# Designing a minibinder for a diatom TNase-like domain

How does a small protein grip a surface built mostly of charged loops? The site on this TNase-like domain-containing protein from Bacillariophyta is rich in lysine and arginine, with acidic residues among them and a neighboring patch of histidines and cysteines. Burying a charge costs it water, so a binder must offer something in return.

Target sequence: MGTCLSVTGGQAADQHTSPIQRNLPTGAAREKVRNVYDGDTLTLVEGARRLRLLGIDTPEIDKKQPYAEEAKQFTKKRCNKRDVWVSFEGNGYERNDKYGRLLAWVWTQSGEVGGGFLCVNEGLVAEGLATVYFPKKYPKLHNASKLIQMQTEARRARRGLWRNWKDYIVMTTPNGAAFHRRECRHLSKSTHLAERKASLALDEGLHACRTCIM

Starting binder, 66 residues: MKNKQDRELAEFILEDLAKKAGGNMEKVRQSEEPDKHLDDFGIEYTDEELEEAMERVKKRLEKRKQ

Backbone model:
């Protein structure tokens, strides 16, 4: 096995989901990538259009968060100055955010014997280089459950972000997309807090609060 | 915004973001940070409501400097 991607690495018994599929989604369009800004943001040559990878959040380069550079290199290796395929989420999901960025799934040839296409969004999660990110104001992604399972597998295999991760008690709110530390300064105005382990909140598709945890 | 409590929380969050940006609300306005942080707490808002909240915070911060 000579894959530099390692997207399906680990023990055979521990690999239940894959970011590689035989065929591209219907309607995927070939595009050339001009540059990669960070792990989840890139620019296409045509129209200099910015693209944000759906469903995930990579560590922040500007904040020098752990694994930010590794996430960028994962995406850069596969996309930078190369042809990729771009597909969009249907079901009422907008194609552009208010910043004018395309909200998309990005696919590359897998490089595996037998072919196939790697979903870069999913590959980042599988390698522990991104967490799932499901803003409450947007419709549910068709593969949200798959992304959560890939994150759980990456966490249990202690990949990337999960290498030294330890479970802890967090607070959640009824409608929020995040979980928080009890001491979160912004929770002082919130009601109906619920307590649970961070691992359980992660398995429900919540992400760590940007204020008190990240 | 849906109610006064959500509006107060949103403005509290926006003030924090502005302070981290050195009081530069235009830098905050040009970033994803407001939307990401408000969504963390489940605050529902329109783009217009967010812009109005940012303006109120900007004016409040400018008055405190005086």
């Amino acid at each position: 096995m000579g894959t530099c991607l390692s997207v399906t690495g680990g023990q055979a018994a521990d690999q239940h989901t894959s970011p590689i599929q035989r065929n591209l989604p219907t309607g995927a369009a070939r595009e050339k990538v001009r540059n990669v800004y960070d792990g989840d943001t890139l620019t296409l040559v045509e129209g200099a259009r910015r693209l944000r990878l759906l469903g995930i959040d990579t560590p922040e380069i500007d904040k020098k968060q752990p694994y930010a550079e590794e996430a960028k290199q994962f995406t850069k290796k596969r996309c930078n100055k190369r042809d990729v395929w771009v597909s969009f989420e249907g079901n009422g999901y907008e194609r552009n955010d208010k910043y004018g960025r395309l909200l998309a799934w990005v696919w590359t040839q897998s490089g595996e014997v037998g072919g196939g296409f790697l979903c870069v969004n999913e590959g980042l999660v599988a390698e522990g280089l991104a967490t799932v990110y499901f803003p409450k104001k947007y419709p549910k992604l068709h593969n949200a459950s798959k992304l959560i399972q890939m994150q759980t597998e990456a966490r249990r295999a202690r990949r990337g972000l999960w290498r030294n991760w330890k479970d802890y008690i967090v607070m959640t709110t009824p409608n929020g997309a995040a979980f928080h530390r009890r001491e979160c300064r912004h929770l002082s105005k919130s009601t109906h807090l619920a307590e649970r382990k961070a691992s359980l909140a992660l398995d429900e598709g919540l992400h760590a609060c940007r204020t008190c945890i990240m | 915004m849906k109610n006064k409590q959500d509006r107060e929380l949103a403005e509290f969050i926006l003030e924090d973001l502005a302070k981290k940006a050195g009081g530069n609300m235009e830098k905050v306005r040009q970033s994803e940070e407001p939307d990401k942080h408000l969504d963390d707490f489940g605050i529902e808002y329109t783009d217009e409501e967010l812009e109005e909240a940012m303006e109120r915070v900007k004016k409040r911060l400018e008055k405190r400097k005086q």

All structures and outcomes here come from prediction, and none is measured. Each variant is built on the current lead and compared with it.

## The charged center and its flanks

The first variant combines D16E in helix 1 with D35E and K36R in helix 3, for a predicted gain. Glu16 keeps aspartate's bonds to target Arg185 and His186 and adds packing against Arg185. Glu35 holds target Lys98 and Tyr99 but gives up Lys137. Arg36, like the lysine, lies against target Tyr133 and Arg210 and pairs with Asp57, though no longer with Glu60. Longer side chains may fit better, but none can be credited alone. All three carry forward in the new lead.

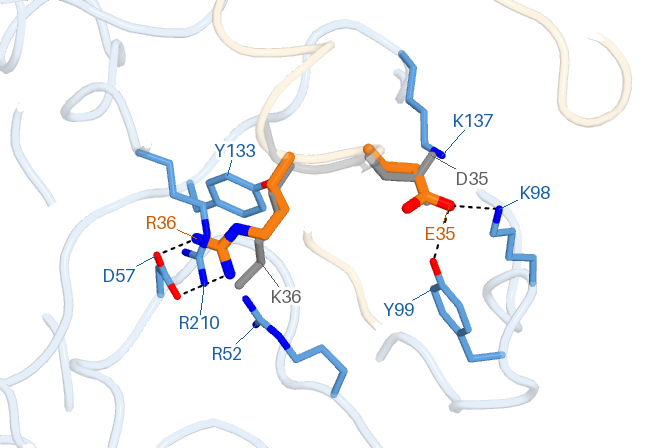
K36R and D35E near target Asp57, Lys98 and Tyr133, with old side chains gray, new ones orange and target residues blue. The close-ups each come from a single predicted structure, whose polar contacts are dashed; the text goes by what most predictions agree on, which may be fewer bonds.

Q5W with D39M gives a predicted loss. Trp5 rests on target Lys189, where glutamine had no steady partner. Met39 still touches target Pro135 but lacks aspartate's hydrogen bonds to the backbone of Lys136, Lys137 and Ala177. The new packing apparently does not repay those bonds, and the lead stands.

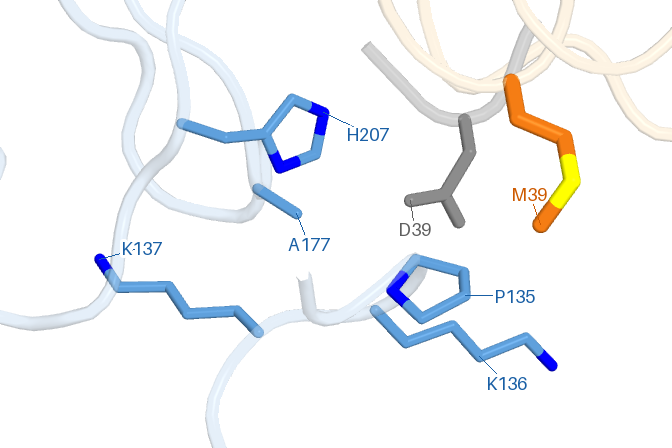
D39M beside target Pro135, Lys136 and Ala177.

E35K and R36E together bring a large predicted loss, and the binder cannot be placed with confidence. Both reverse a charge, so the likely cause is repulsion where there were salt bridges to target Lys98 and Asp57.

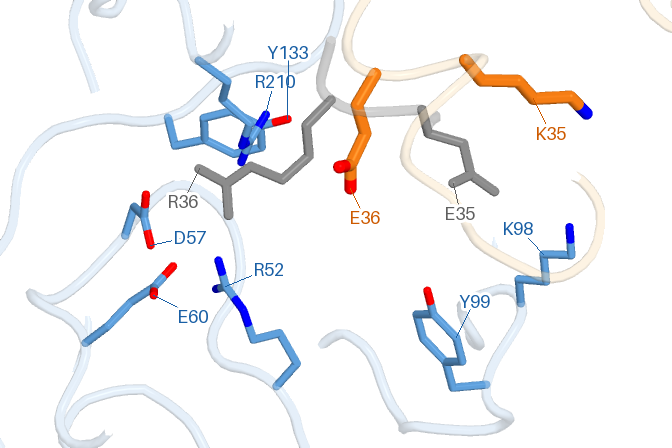
R36E and E35K near target Asp57, Glu60 and Lys98.

For E33Y with D47R, the predicted loss is large. Binder Glu33 formed a salt bridge with target Arg210, which tyrosine only grazes. In helix 4, Asp47 had no steady contact, and Arg47 brushes target Lys98. Removing acids from a binder facing so many basic residues is plausibly costly.

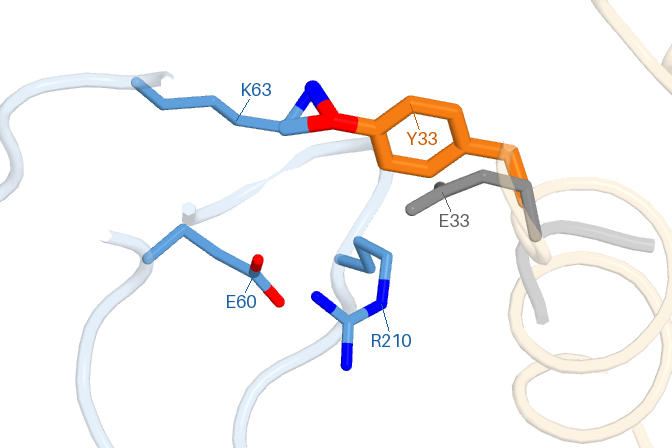
E33Y near target Glu60, Lys63 and Arg210.

## The histidine patch and the middle of helix 3

I13V plus F41W produces a large predicted loss. Binder Ile13 leaned on target His186, which the shorter valine hardly reaches. Phe41 sat among target His180, Cys184, His186, Leu187, Cys209 and Thr211; tryptophan reaches Thr173 but leaves Cys209 and Thr211. Binder Glu16 also loses its polar bonds, so the altered sizes may disturb the fit around His186.

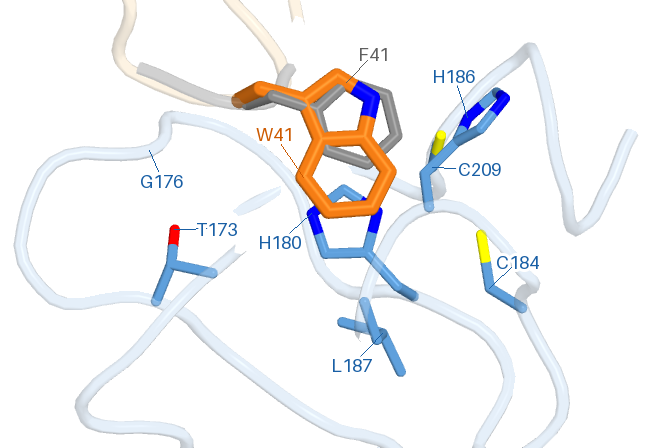
F41W among target His180, His186, Leu187 and Cys209.

Q5E with R36K also comes out as a large predicted loss. Neither side chain at binder position 5 has a steady partner. Lys36 keeps the salt bridge to target Asp57 and regains Glu60, while binder Glu16 lets go of its bonds to Arg185 and His186. The local contacts do not explain so large a drop.

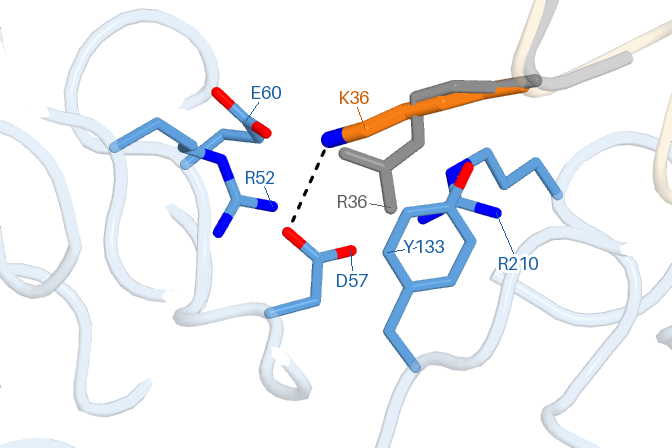
R36K near target Asp57, Glu60, Tyr133 and Arg210.

Pairing E16K with D40E leads to a large predicted loss and no reliable binding arrangement. Lys16 would face target Arg185 with a like charge. Binder Asp40 bonded to target His207 and the Arg210 backbone, a geometry that the longer glutamate may overshoot.

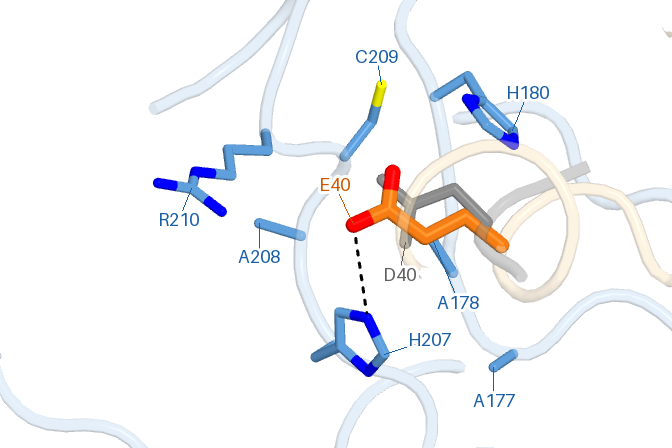
D40E near target Ala178, His207 and Arg210.

A large predicted loss follows S31A and R36L, with the binder's position left uncertain. Loop residue Ser31 bonded to target Tyr99 through its backbone, which alanine retains. Leucine cannot replace arginine's salt bridge to target Asp57, making it the likelier culprit.

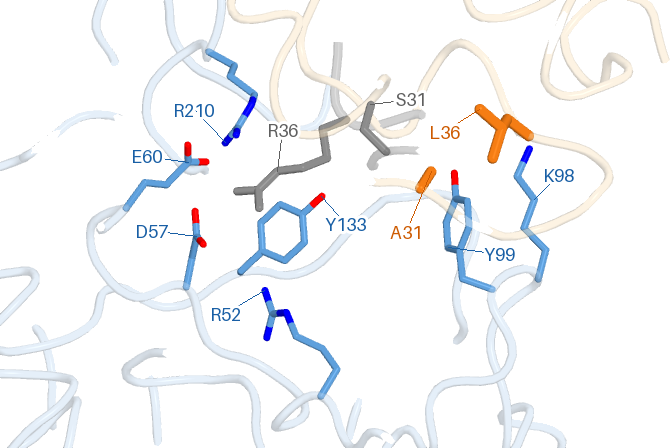
R36L and S31A laid onto the lead's pose, near target Asp57, Tyr99 and Tyr133.

I13Y, D40N and F41N together yield a large predicted loss, again without a trustworthy complex. Tyrosine adds bulk beside target His186, Asn40 removes the charge next to His207, and Asn41 replaces a well-packed ring with a small amide. Any of these could be responsible.

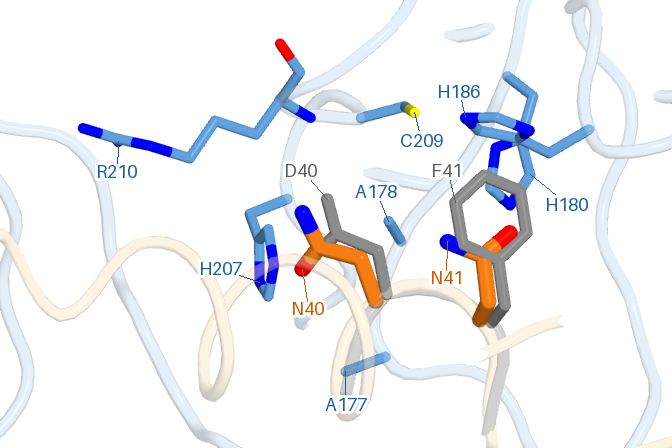
D40N and F41N laid onto the lead's pose, near target His180, His186 and His207.

## Helix 1 and helix 3 around His186 and Arg210

With L9S and R36M, the result is a large predicted loss. Serine gives up leucine's packing on target His186. Methionine still lies against target Tyr133 and Arg210 but cannot pair with Asp57, suggesting that packing alone may not suffice at binder position 36.

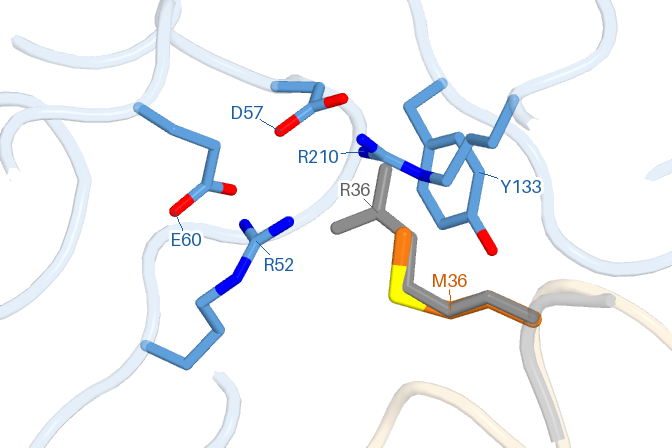
R36M near target Asp57, Tyr133 and Arg210.

L9R with L38F delivers a predicted gain. Arg9 preserves the packing on target His186 and adds hydrogen bonds to that residue's backbone and to Ser190. Its long stem can do leucine's job while its tip donates bonds. Binder position 38 has no steady target contact before or after, so Arg9 is the more evident, though unproven, contributor. Both join the lead.

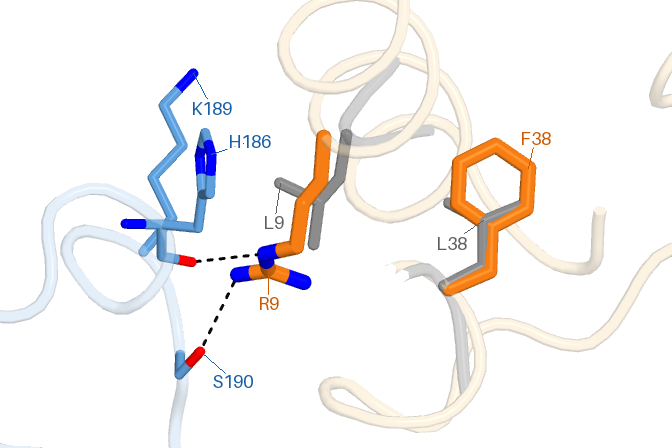
L9R and L38F, with target His186, Lys189 and Ser190.

The combination of E33A, H37S and F41S gives a large predicted loss. Ala33 drops the salt bridge to target Arg210, and Ser37 drops histidine's packing on the same residue. Ser41 hydrogen-bonds to target His186, probably a poor exchange for phenylalanine's broad contact surface.

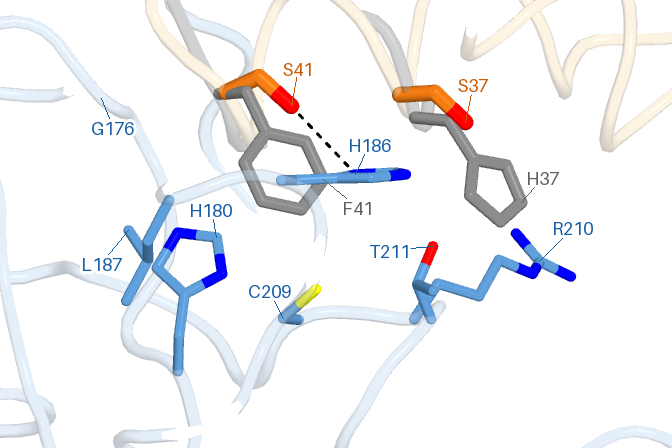
F41S and H37S near target His180, His186 and Arg210.

R9S and R36Q amount to a large predicted loss. Ser9 scarcely reaches target His186 and lacks arginine's hydrogen bonds. Gln36 still touches target Arg210 but leaves Asp57 and Tyr133. Both sites lose reach and positive charge, and their shares cannot be separated.

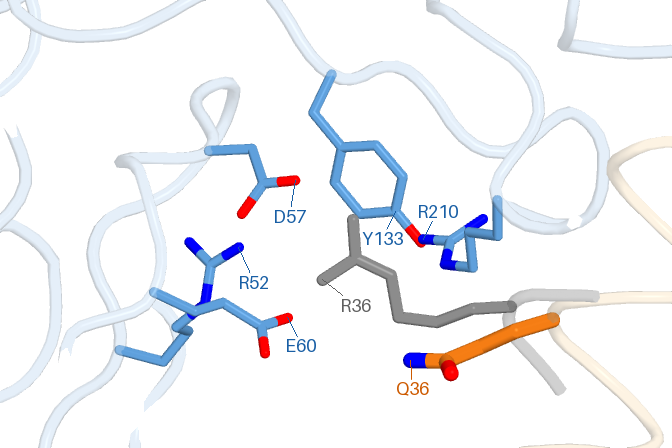
R36Q near target Asp57, Tyr133 and Arg210.

F12D with P34A makes a predicted gain, and both enter the lead. Binder Phe12 rested on target His186, which aspartate only skims, and position 34 has no steady target contact in either form. The contacts do not account for the gain. An extra acid may suit this basic surface, or alanine may suit helix 3.

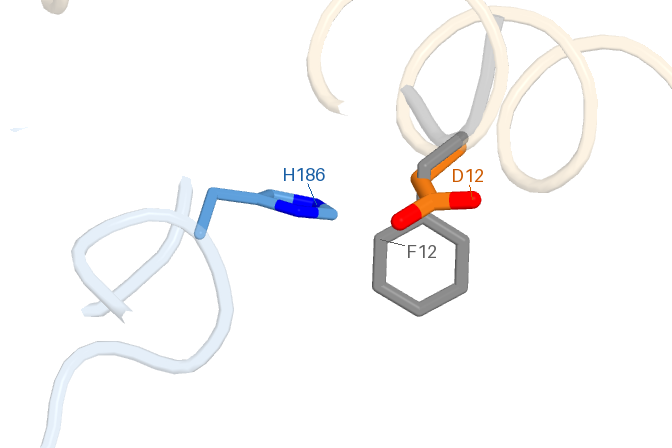
F12D beside target His186.

R9E, R36K and D39P cause a large predicted loss, leaving no dependable placement. Glutamate cannot donate the bonds Arg9 made to target His186 and Ser190. Lysine lacks the flat tip of Arg36, which in the current lead also bonds to target Tyr133. Proline removes the backbone NH and carboxylate of Asp39, which bonded to the target backbone at Lys136 and Ala177.

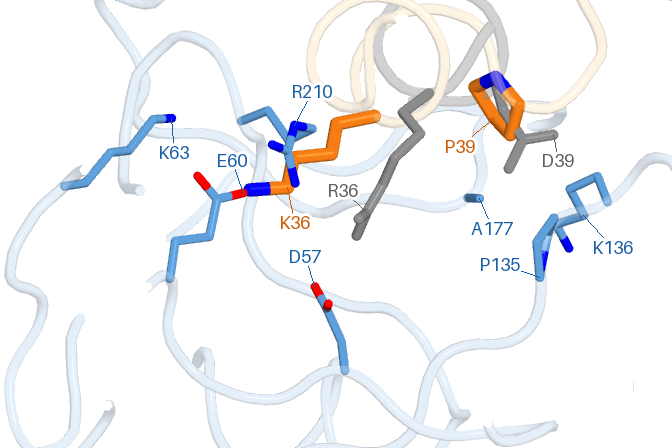
D39P and R36K laid onto the lead's pose, near target Asp57, Pro135 and Lys136.

R9V with D40K shows a large predicted loss, and the model settles on no clear complex. Valine offers target His186 and Ser190 no side-chain hydrogen bonds. Lys40 puts a long cation where a short acid bonded to target His207 and the Arg210 backbone, probably a mismatch in both size and charge.

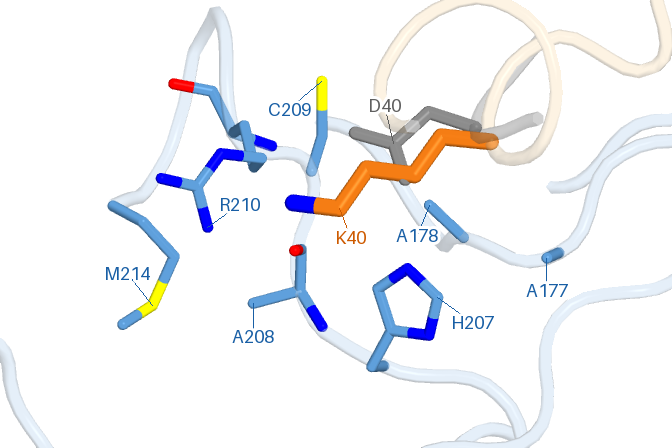
D40K laid onto the lead's pose, near target Ala178, His207 and Arg210.

Q5R and R9K leave predicted binding about unchanged. Arg5 keeps glutamine's bond to the backbone of target Lys189 and adds packing there. Lys9 reproduces arginine's contacts with target His186 and Ser190, suggesting that either long, basic donor serves. The current lead is retained.

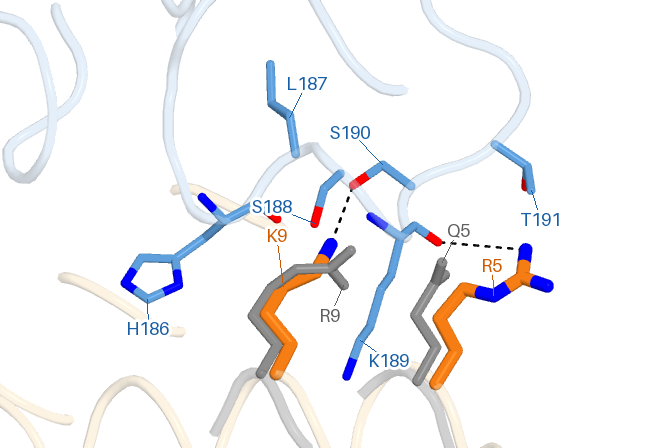
R9K and Q5R near target His186, Lys189 and Ser190.

## What the site asks of a binder

The best design carries L9R, F12D, D16E, P34A, D35E, K36R and L38F. It represents a large predicted gain over the start, with a confidently modelled interface.

Final sequence: MKNKQDRERAEDILEELAKKAGGNMEKVRQSEEAERHFDDFGIEYTDEELEEAMERVKKRLEKRKQ

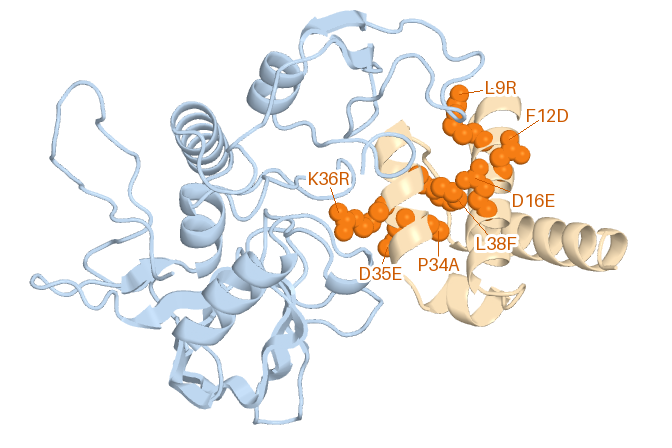
The final complex, with the target pale blue, the binder pale orange and side chains that differ from the start as orange spheres.

Most substitutions are tested only in combination, so these preferences are inferences. In binder helix 3, the predictions favor Arg36, pairing with target Asp57 and lying against Tyr133 and Arg210. They favor acids around it: Glu33 for target Arg210, Glu35 for the Lys98 and Lys137 region, and short aspartates at 39 and 40 for bonds to the target backbone and His207. Phe41 suits the patch around target His180, Leu187 and Cys209.

In binder helix 1, they favor arginine or lysine at 9 for target His186 and Ser190, isoleucine at 13 against His186, and glutamate at 16 for Arg185. Position 12 needs no aromatic ring.

The predictions argue against reversing the charges in these salt bridges, shortening position 9, or replacing Arg36, Asp39, Asp40 or Phe41, even with a close chemical relative.